# Side-chain substitutions in a minibinder against a ZP domain-containing protein

Target, from a ZP domain-containing protein of Planctomycetia: MIAIQYKYHDAGLVTATSGPRREASLVFKLCPIIYSEPPTVTLRFGGVFNDHSVSRFIASINNDAIGEDAYLARCDTIQIDTKVPSKDGDIFVFVGLDYFGEIQIHCQHLTELKA

Starting binder, 94 residues: SLSGLSEEEKAVLKENIRGAYMAVVKLVQAIEDGDEEEIAKRKEQILEFIEQYEGLDDPNMKLFIEAMRKVVDGDPAAKATAKESAKALLKKLN

Predicted starting complex, target first:
């Protein structure tokens, strides 16, 4: 079952982290054109199957972001693929960032936390 | 010089600087991966930028181009200089 309820188009990526236990976290400030009081939202990924690729993507962002507006990157889109048959409840999350490109995060758990 | 550019020309240049810097980032990754097709693609992108802008008389542009040439020539450590000179250029164009 999908748990994502916000629109991430033109959101600012504030932080990106990966953990040693197949975890990842992306914190976004949502777009003020879409949301009149734009919240800061954390996407937390657990049980990440492609953790090497996700960690490398996150490391690239942290190492190479120019950081022009205090954000690491601008988000184009975040989508959960609901039509992929999930084995054991797996979740496939597409994350598209301007310039850094796209990654599909394959994980067991996704939590969307409003700050 | 940068002072002679219109607002439209500045906007185009800013996008091209971001694209060229990201091509450098992708080139370094491709070299680490041994992805020959990606290496060739990113070198072409960088060299096209250099050809287009090497005539600009701006010290930060000269540093940026010099750093990108070093990465193309096999010195990935020059990526850091490319990053800092790109930041300086983008700041100057705002």
């Amino acid at each position: 079952m999908i748990a994502i309820q916000y629109k991430y188009h033109d959101a600012g990526l504030v932080t990106a982290t990966s953990g040693p236990r197949r975890e990842a976290s992306l914190v976004f400030k949502l777009c003020p054109i879409i949301y009149s009081e734009p919240p800061t939202v954390t996407l937390r990924f657990g049980g990440v199957f492609n953790d090497h690729s996700v960690s490398r993507f996150i490391a690239s962002i942290n190492n190479d972001a120019i950081g022009e507006d205090a954000y690491l990157a601008r988000c184009d889109t975040i989508q959960i693929d609901t039509k992929v048959p999930s084995k054991d409840g797996d979740i496939f999350v597409f994350v598209g960032l301007d310039y850094f490109g796209e990654i599909q995060i394959h994980c067991q758990h996704l939590t969307e936390l409003k700050a | 010089s940068l002072s002679g550019l219109s607002e439209e020309e500045k906007a185009v240049l800013k996008e091209n600087i971001r694209g060229a810097y990201m091509a450098v980032v992708k080139l370094v990754q491709a070299i680490e991966d041994g992805d020959e097709e990606e290496i060739a693609k990113r070198k072409e992108q960088i060299l096209e930028f250099i050809e287009q802008y090497e005539g600009l008389d701006d010290p930060n542009m000269k540093l940026f181009i010099e750093a990108m040439r070093k990465v193309v020539d096999g010195d990935p450590a020059a990526k850091a200089t490319a990053k800092e000179s790109a930041k300086a250029l983008l700041k100057k164009l705002n």

The binder met the target through helices 1 and 4. The site included the target's helical Arg56, Asn63 and Asp64, and its loop residues Ala65, Ile66, Glu68, Tyr99 and Phe100. All structures and binding effects were computed predictions, not experimental measurements.

Each candidate carried substitutions in the template, the best binder design so far, and was compared with it.

## Candidate 1

Glutamate 15, on helix 1, hydrogen-bonded to target Tyr99. Swapping it for tryptophan left a far weaker predicted binder. No reliable bound arrangement emerged, perhaps because the bulky ring could not replace the carboxylate as a hydrogen-bond acceptor.

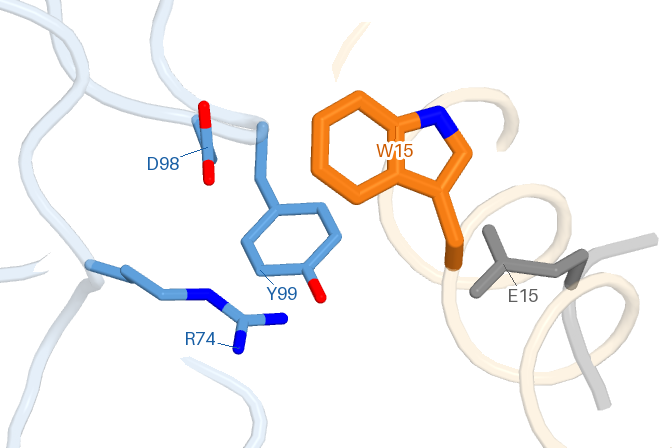
Glutamate 15 to tryptophan near target Arg74, Asp98 and Tyr99, with the old side chain gray, the new one orange and target residues blue. Only one of the repeated predictions is pictured each time, with dashes for its possible hydrogen bonds; the text goes by what most predictions agree on, which may be fewer bonds.

## Candidate 2

Arginine 18 to lysine was paired with lysine 26 to histidine on helix 1. Arg18 had formed a salt bridge with target Glu68 and rested against Tyr99; Lys26 had hydrogen-bonded to the target's Phe100 backbone.

The pair was predicted to enhance affinity and became the template. Lys18 still touched Tyr99 but lay near the like-charged target Arg74. His26 hydrogen-bonded to the Tyr99 backbone and packed against Phe100, while binder Glu15 added a backbone hydrogen bond with Tyr99. Histidine's polar ring may have suited this aromatic loop, although neither substitution was tested alone.

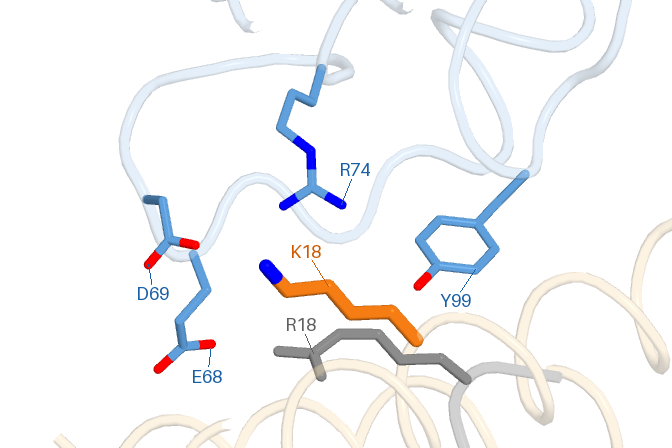
Arginine 18 to lysine near target Glu68, Arg74 and Tyr99.

## Candidate 3

Alanine 86 to phenylalanine altered a helix 4 residue that only grazed target Ile66. The computed verdict was greatly reduced binding. The ring packed against Ile66, but binder Tyr21 shifted its hydrogen bond off the target's Asp64 backbone, and binder Glu15 lost a salt bridge with target Arg74. The extra bulk probably disturbed the fit.

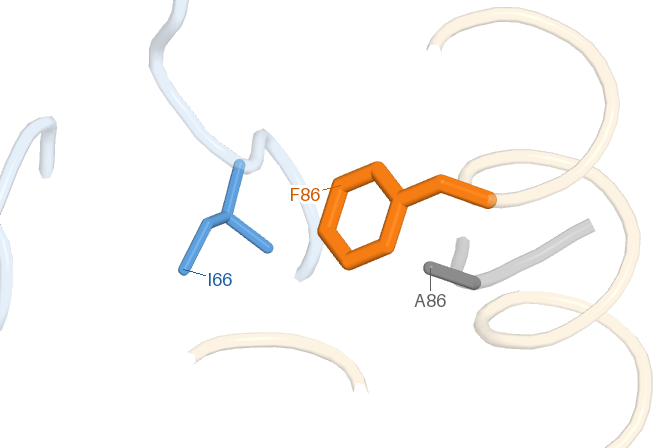
Alanine 86 to phenylalanine beside target Ile66.

## Candidate 4

Methionine 22, on helix 1, lay against target Tyr99 and Phe100. Introduced into the template, methionine 22 to tyrosine produced a predicted gain in binding and was carried forward.

Tyr22 kept that packing and hydrogen-bonded to the target's Ile66 backbone, so its ring and hydroxyl apparently tied both loops to the binder. Farther along the helix, Gln29 gained a hydrogen bond to target Ser60, and Glu32 a salt bridge with target Arg56.

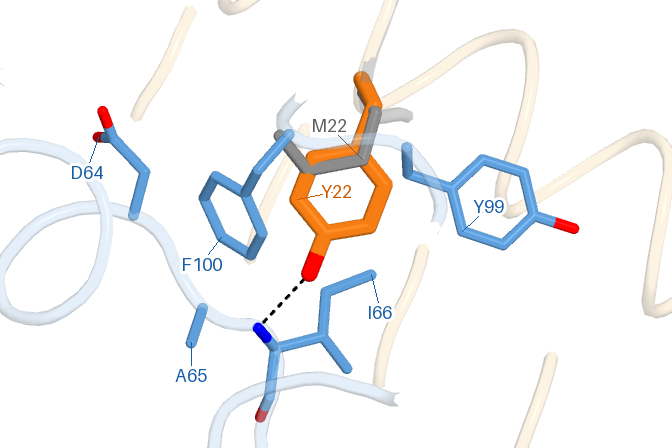
Methionine 22 to tyrosine among target Ile66, Tyr99 and Phe100.

## Candidate 5

Glutamate 15 to phenylalanine and glutamine 29 to glutamate replaced the hydrogen-bond partners of target Tyr99 and Ser60, respectively. The variant behaved as a severely compromised binder in the model, with no dependable placement. Another aromatic ring at position 15, or new negative charge near target Asp64, could have been responsible.

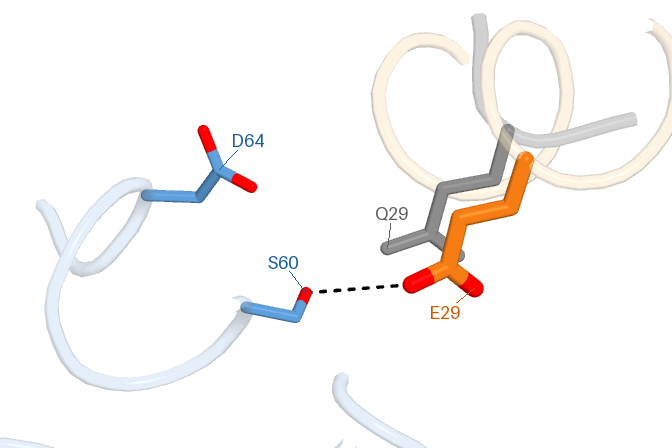
Glutamine 29 to glutamate near target Ser60 and Asp64.

## Candidate 6

Glutamate 32 formed a salt bridge with target Arg56. With methionine swapped in, the binder ended up weaker in the prediction. Met32 found no stable partner, and binder Gln29 lost its bond to target Ser60. A neutral side chain presumably offered arginine little attraction.

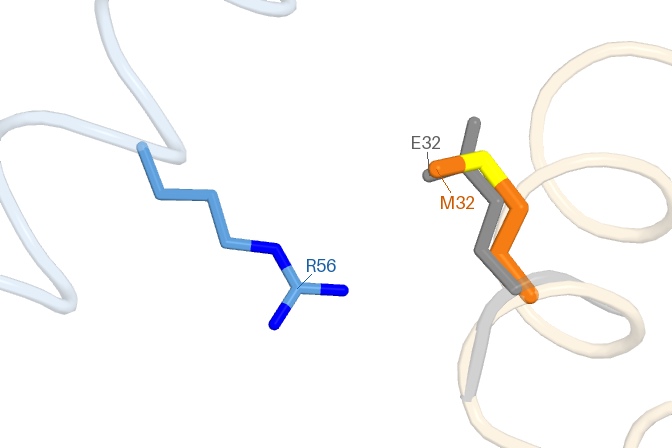
Glutamate 32 to methionine near target Arg56.

## Candidate 7

Leucine 90 to arginine changed a helix 4 residue lying against target Ile66. It was predicted to preserve affinity, and the template stood. Arg90 formed a salt bridge with target Glu68 while binder Lys18 lost its own, suggesting an exchange of partners without net benefit.

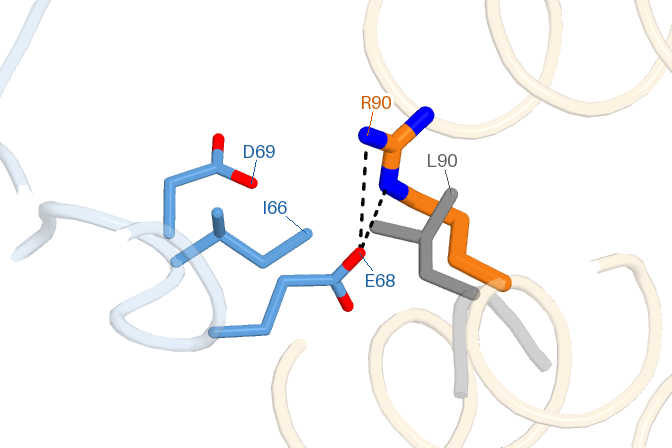
Leucine 90 to arginine near target Ile66 and Glu68.

## Candidate 8

Lysine 83, on helix 4, hydrogen-bonded to the backbone of target Asn63 and Ala65. The computed verdict on lysine 83 to tyrosine was reduced binding. Tyr83 leaned on target Ile66 instead, which apparently did not repay the loss of an amino group well suited to backbone carbonyls.

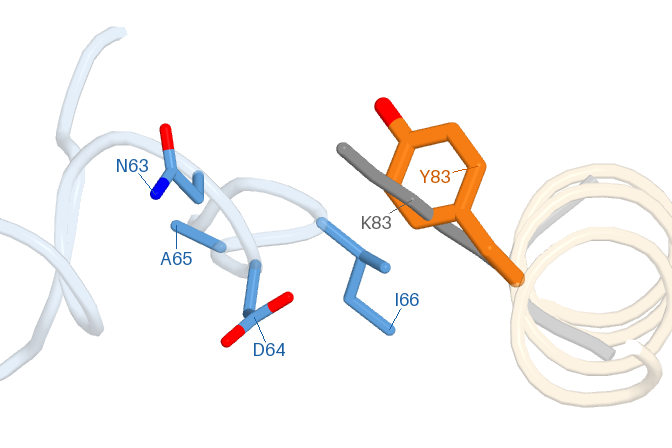
Lysine 83 to tyrosine near target Asn63, Ala65 and Ile66.

## Candidate 9

Glutamate 15 to aspartate shortened the side chain bonded to target Tyr99. It produced no net change in predicted binding and was not kept. Asp15 retained the hydrogen bond and packed against Tyr99, although binder His26 lost its contacts with that loop. Either carboxylate seemed adequate here.

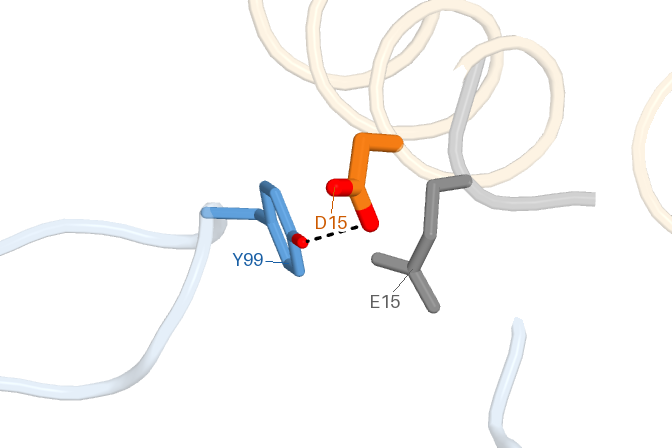
Glutamate 15 to aspartate beside target Tyr99.

## Candidate 10

Lysine 79 to arginine altered the helix 4 salt-bridge partner of target Asp64. This variant was modelled as a compromised binder. The bridge survived, and binder Lys18 lay near the like-charged target Arg74, but the contacts did not clearly explain the loss.

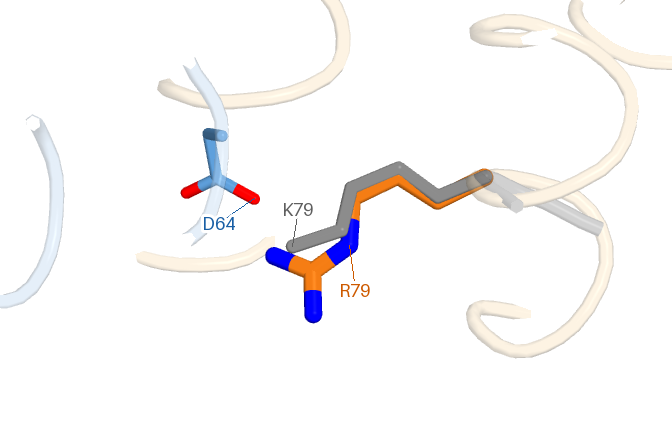
Lysine 79 to arginine beside target Asp64.

## Candidate 11

Tyrosine 22 to lysine accompanied lysine 79 to arginine. Tyr22 had linked target Ile66, Tyr99 and Phe100, and Lys79 had paired with target Asp64. Swapping in both gave a far weaker predicted binder with no trustworthy docking. Arg79 alone had cost less, suggesting that lysine was poorly suited to the largely nonpolar surroundings of position 22.

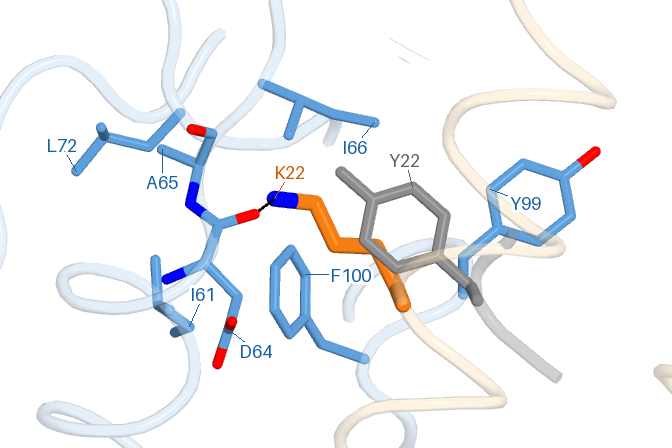
Tyrosine 22 to lysine among target Asp64, Ile66, Tyr99 and Phe100.

## Candidate 12

Tyrosine 22 to tryptophan and histidine 26 to leucine replaced residues that both touched target Phe100 and hydrogen-bonded to the backbone of Ile66 and Tyr99, respectively. Together they were predicted to reduce affinity sharply, and no convincing complex formed. Crowding or lost hydrogen bonds may have contributed, but the substitutions' effects could not be separated.

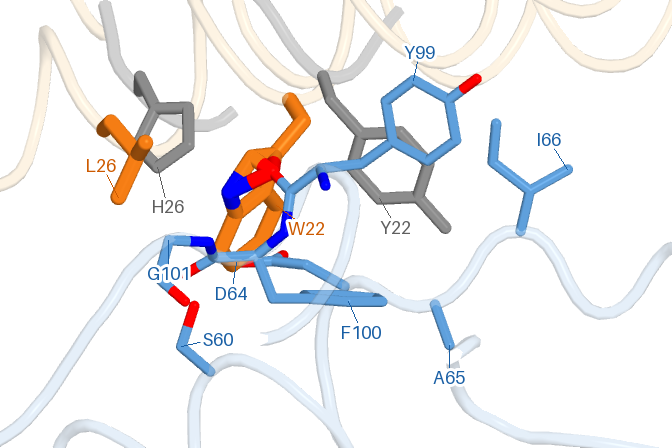
Tyrosine 22 to tryptophan and histidine 26 to leucine near target Ile66, Tyr99 and Phe100.

## Candidate 13

Asparagine 94, the binder's last residue, had no lasting target contact. The computed verdict on asparagine 94 to serine was unchanged binding, and the template stood. Serine also stayed unengaged, which probably explained the indifference.

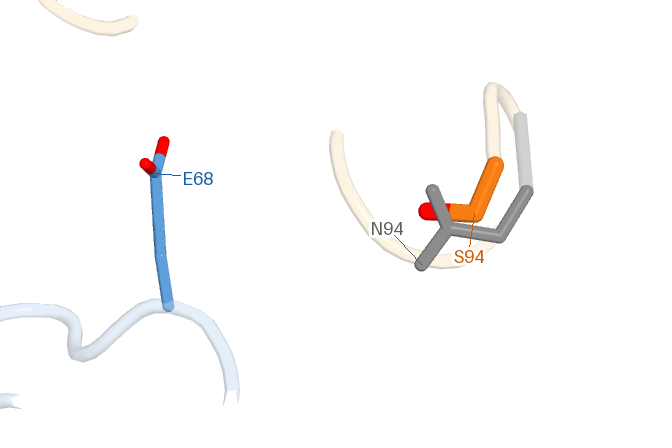
Asparagine 94 to serine, shown with target Glu68.

## Candidate 14

Valine 25, on helix 1, rested against target Asp64. Valine 25 to threonine produced no net change in predicted binding and was not kept. The similarly shaped threonine preserved that contact. Binder Gln29 and Glu32 lost their bonds to target Ser60 and Arg56, so those bonds alone may not have explained the loss in candidate 6.

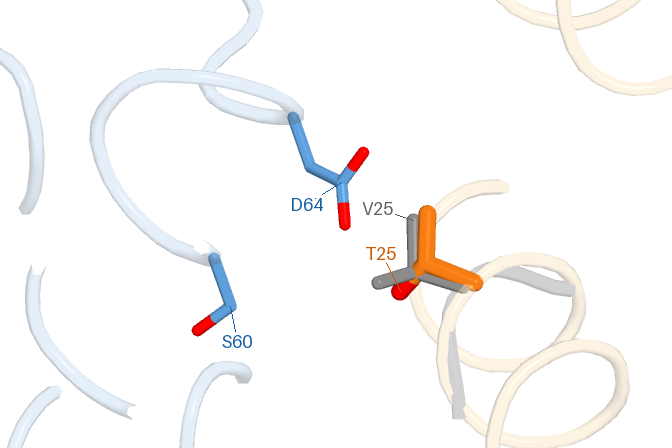
Valine 25 to threonine near target Ser60 and Asp64.

## Candidate 15

Glycine 19 to asparagine added a side chain where helix 1 only brushed target Tyr99. The variant behaved as an improved binder in the model and became the template. Asn19 made equally little contact, leaving the gain unexplained, although replacing a flexible glycine may have steadied the helix.

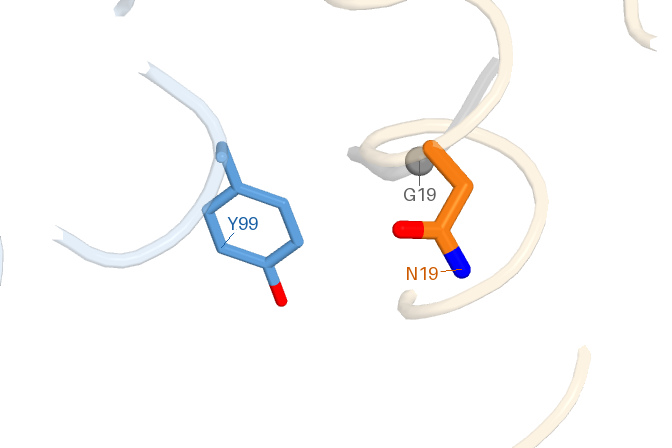
Glycine 19 to asparagine beside target Tyr99.

## Candidate 16

Valine 25 to isoleucine and leucine 90 to glycine changed residues packed against target Asp64 and Ile66, respectively. With both swapped in, predicted binding resembled that of the template, which stood. Ile25 kept its contact, Gly90 had none, and binder His26 and Lys83 lost backbone bonds. Added packing by binder Asn19 and Tyr22 may have compensated.

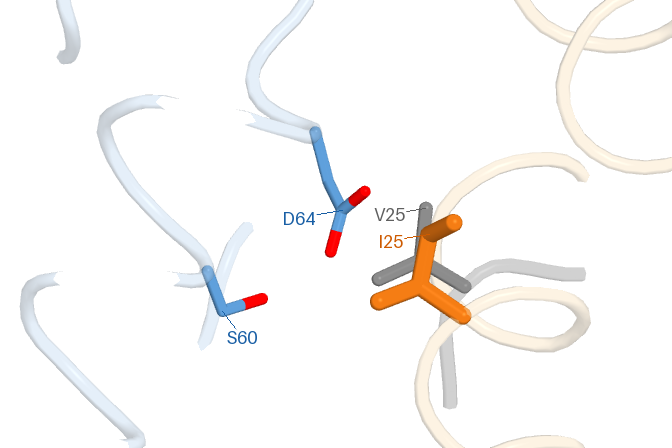
Valine 25 to isoleucine near target Ser60 and Asp64.

## Candidate 17

Asparagine 19 to tyrosine enlarged a residue that scarcely reached target Tyr99. It was predicted to preserve affinity and was not adopted. The new ring packed against Tyr99, but binder Glu15 and His26 lost their hydrogen bonds to that residue, plausibly cancelling any benefit.

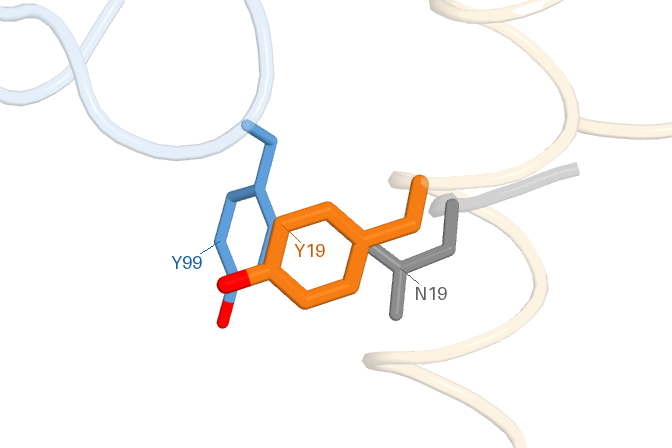
Asparagine 19 to tyrosine beside target Tyr99.

## Candidate 18

Lysine 87, on helix 4, lay against target Ile66. The computed verdict on lysine 87 to isoleucine was unchanged binding, so the template stood. Isoleucine made the same contact, suggesting that lysine's hydrocarbon stem mattered more than its charge.

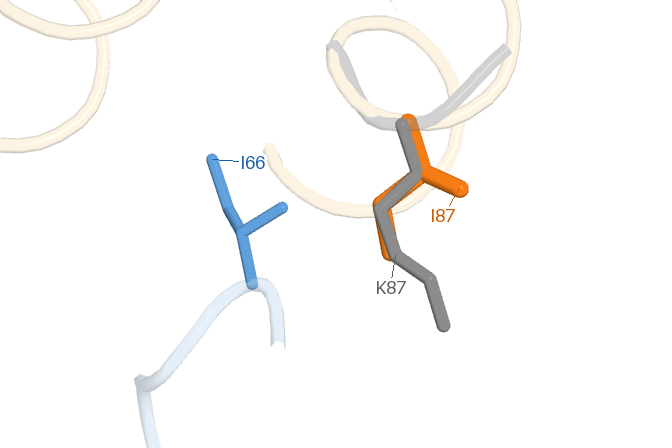
Lysine 87 to isoleucine beside target Ile66.

## What the predictions favored

The best design was candidate 15, combining arginine 18 to lysine, glycine 19 to asparagine, methionine 22 to tyrosine and lysine 26 to histidine. It was predicted to bind far better than the starting design, with a confidently modelled interface.

Final binder: SLSGLSEEEKAVLKENIKNAYYAVVHLVQAIEDGDEEEIAKRKEQILEFIEQYEGLDDPNMKLFIEAMRKVVDGDPAAKATAKESAKALLKKLN

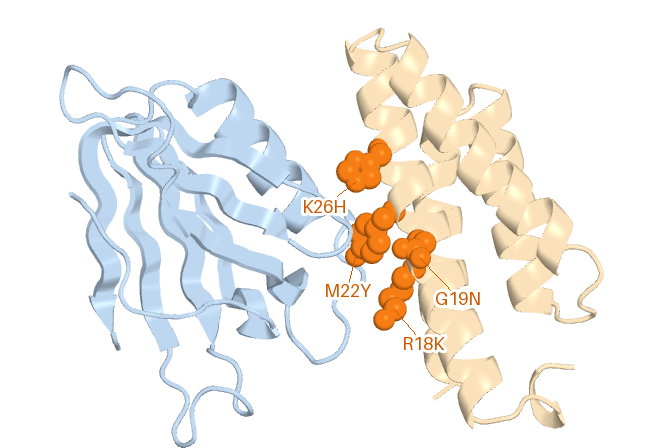
The final complex, with the target pale blue, the binder pale orange and side chains differing from the start as orange spheres.

The predictions favored rings that could both pack and hydrogen-bond to the target's backbone: binder Tyr21 and Tyr22 around target Asp64 and Ile66, with Tyr22 and His26 against the Tyr99–Phe100 loop. Polar contacts surrounded this center. They included an acidic residue at binder position 15 for target Tyr99, Lys18 for target Glu68, Gln29 for target Ser60, and Glu32 and Asp33 for target Arg56. Lysines were preferred at binder positions 79 and 83, facing target Asp64 and the neighboring backbone.

Binder positions 25, 87, 90 and 94 tolerated the changes tried, and position 19 did better with asparagine or tyrosine than with glycine. The predictions argued against bulky aromatics at positions 15 and 86, methionine at 32, arginine at 79, tyrosine at 83 and, on evidence from paired substitutions only, replacing Tyr22.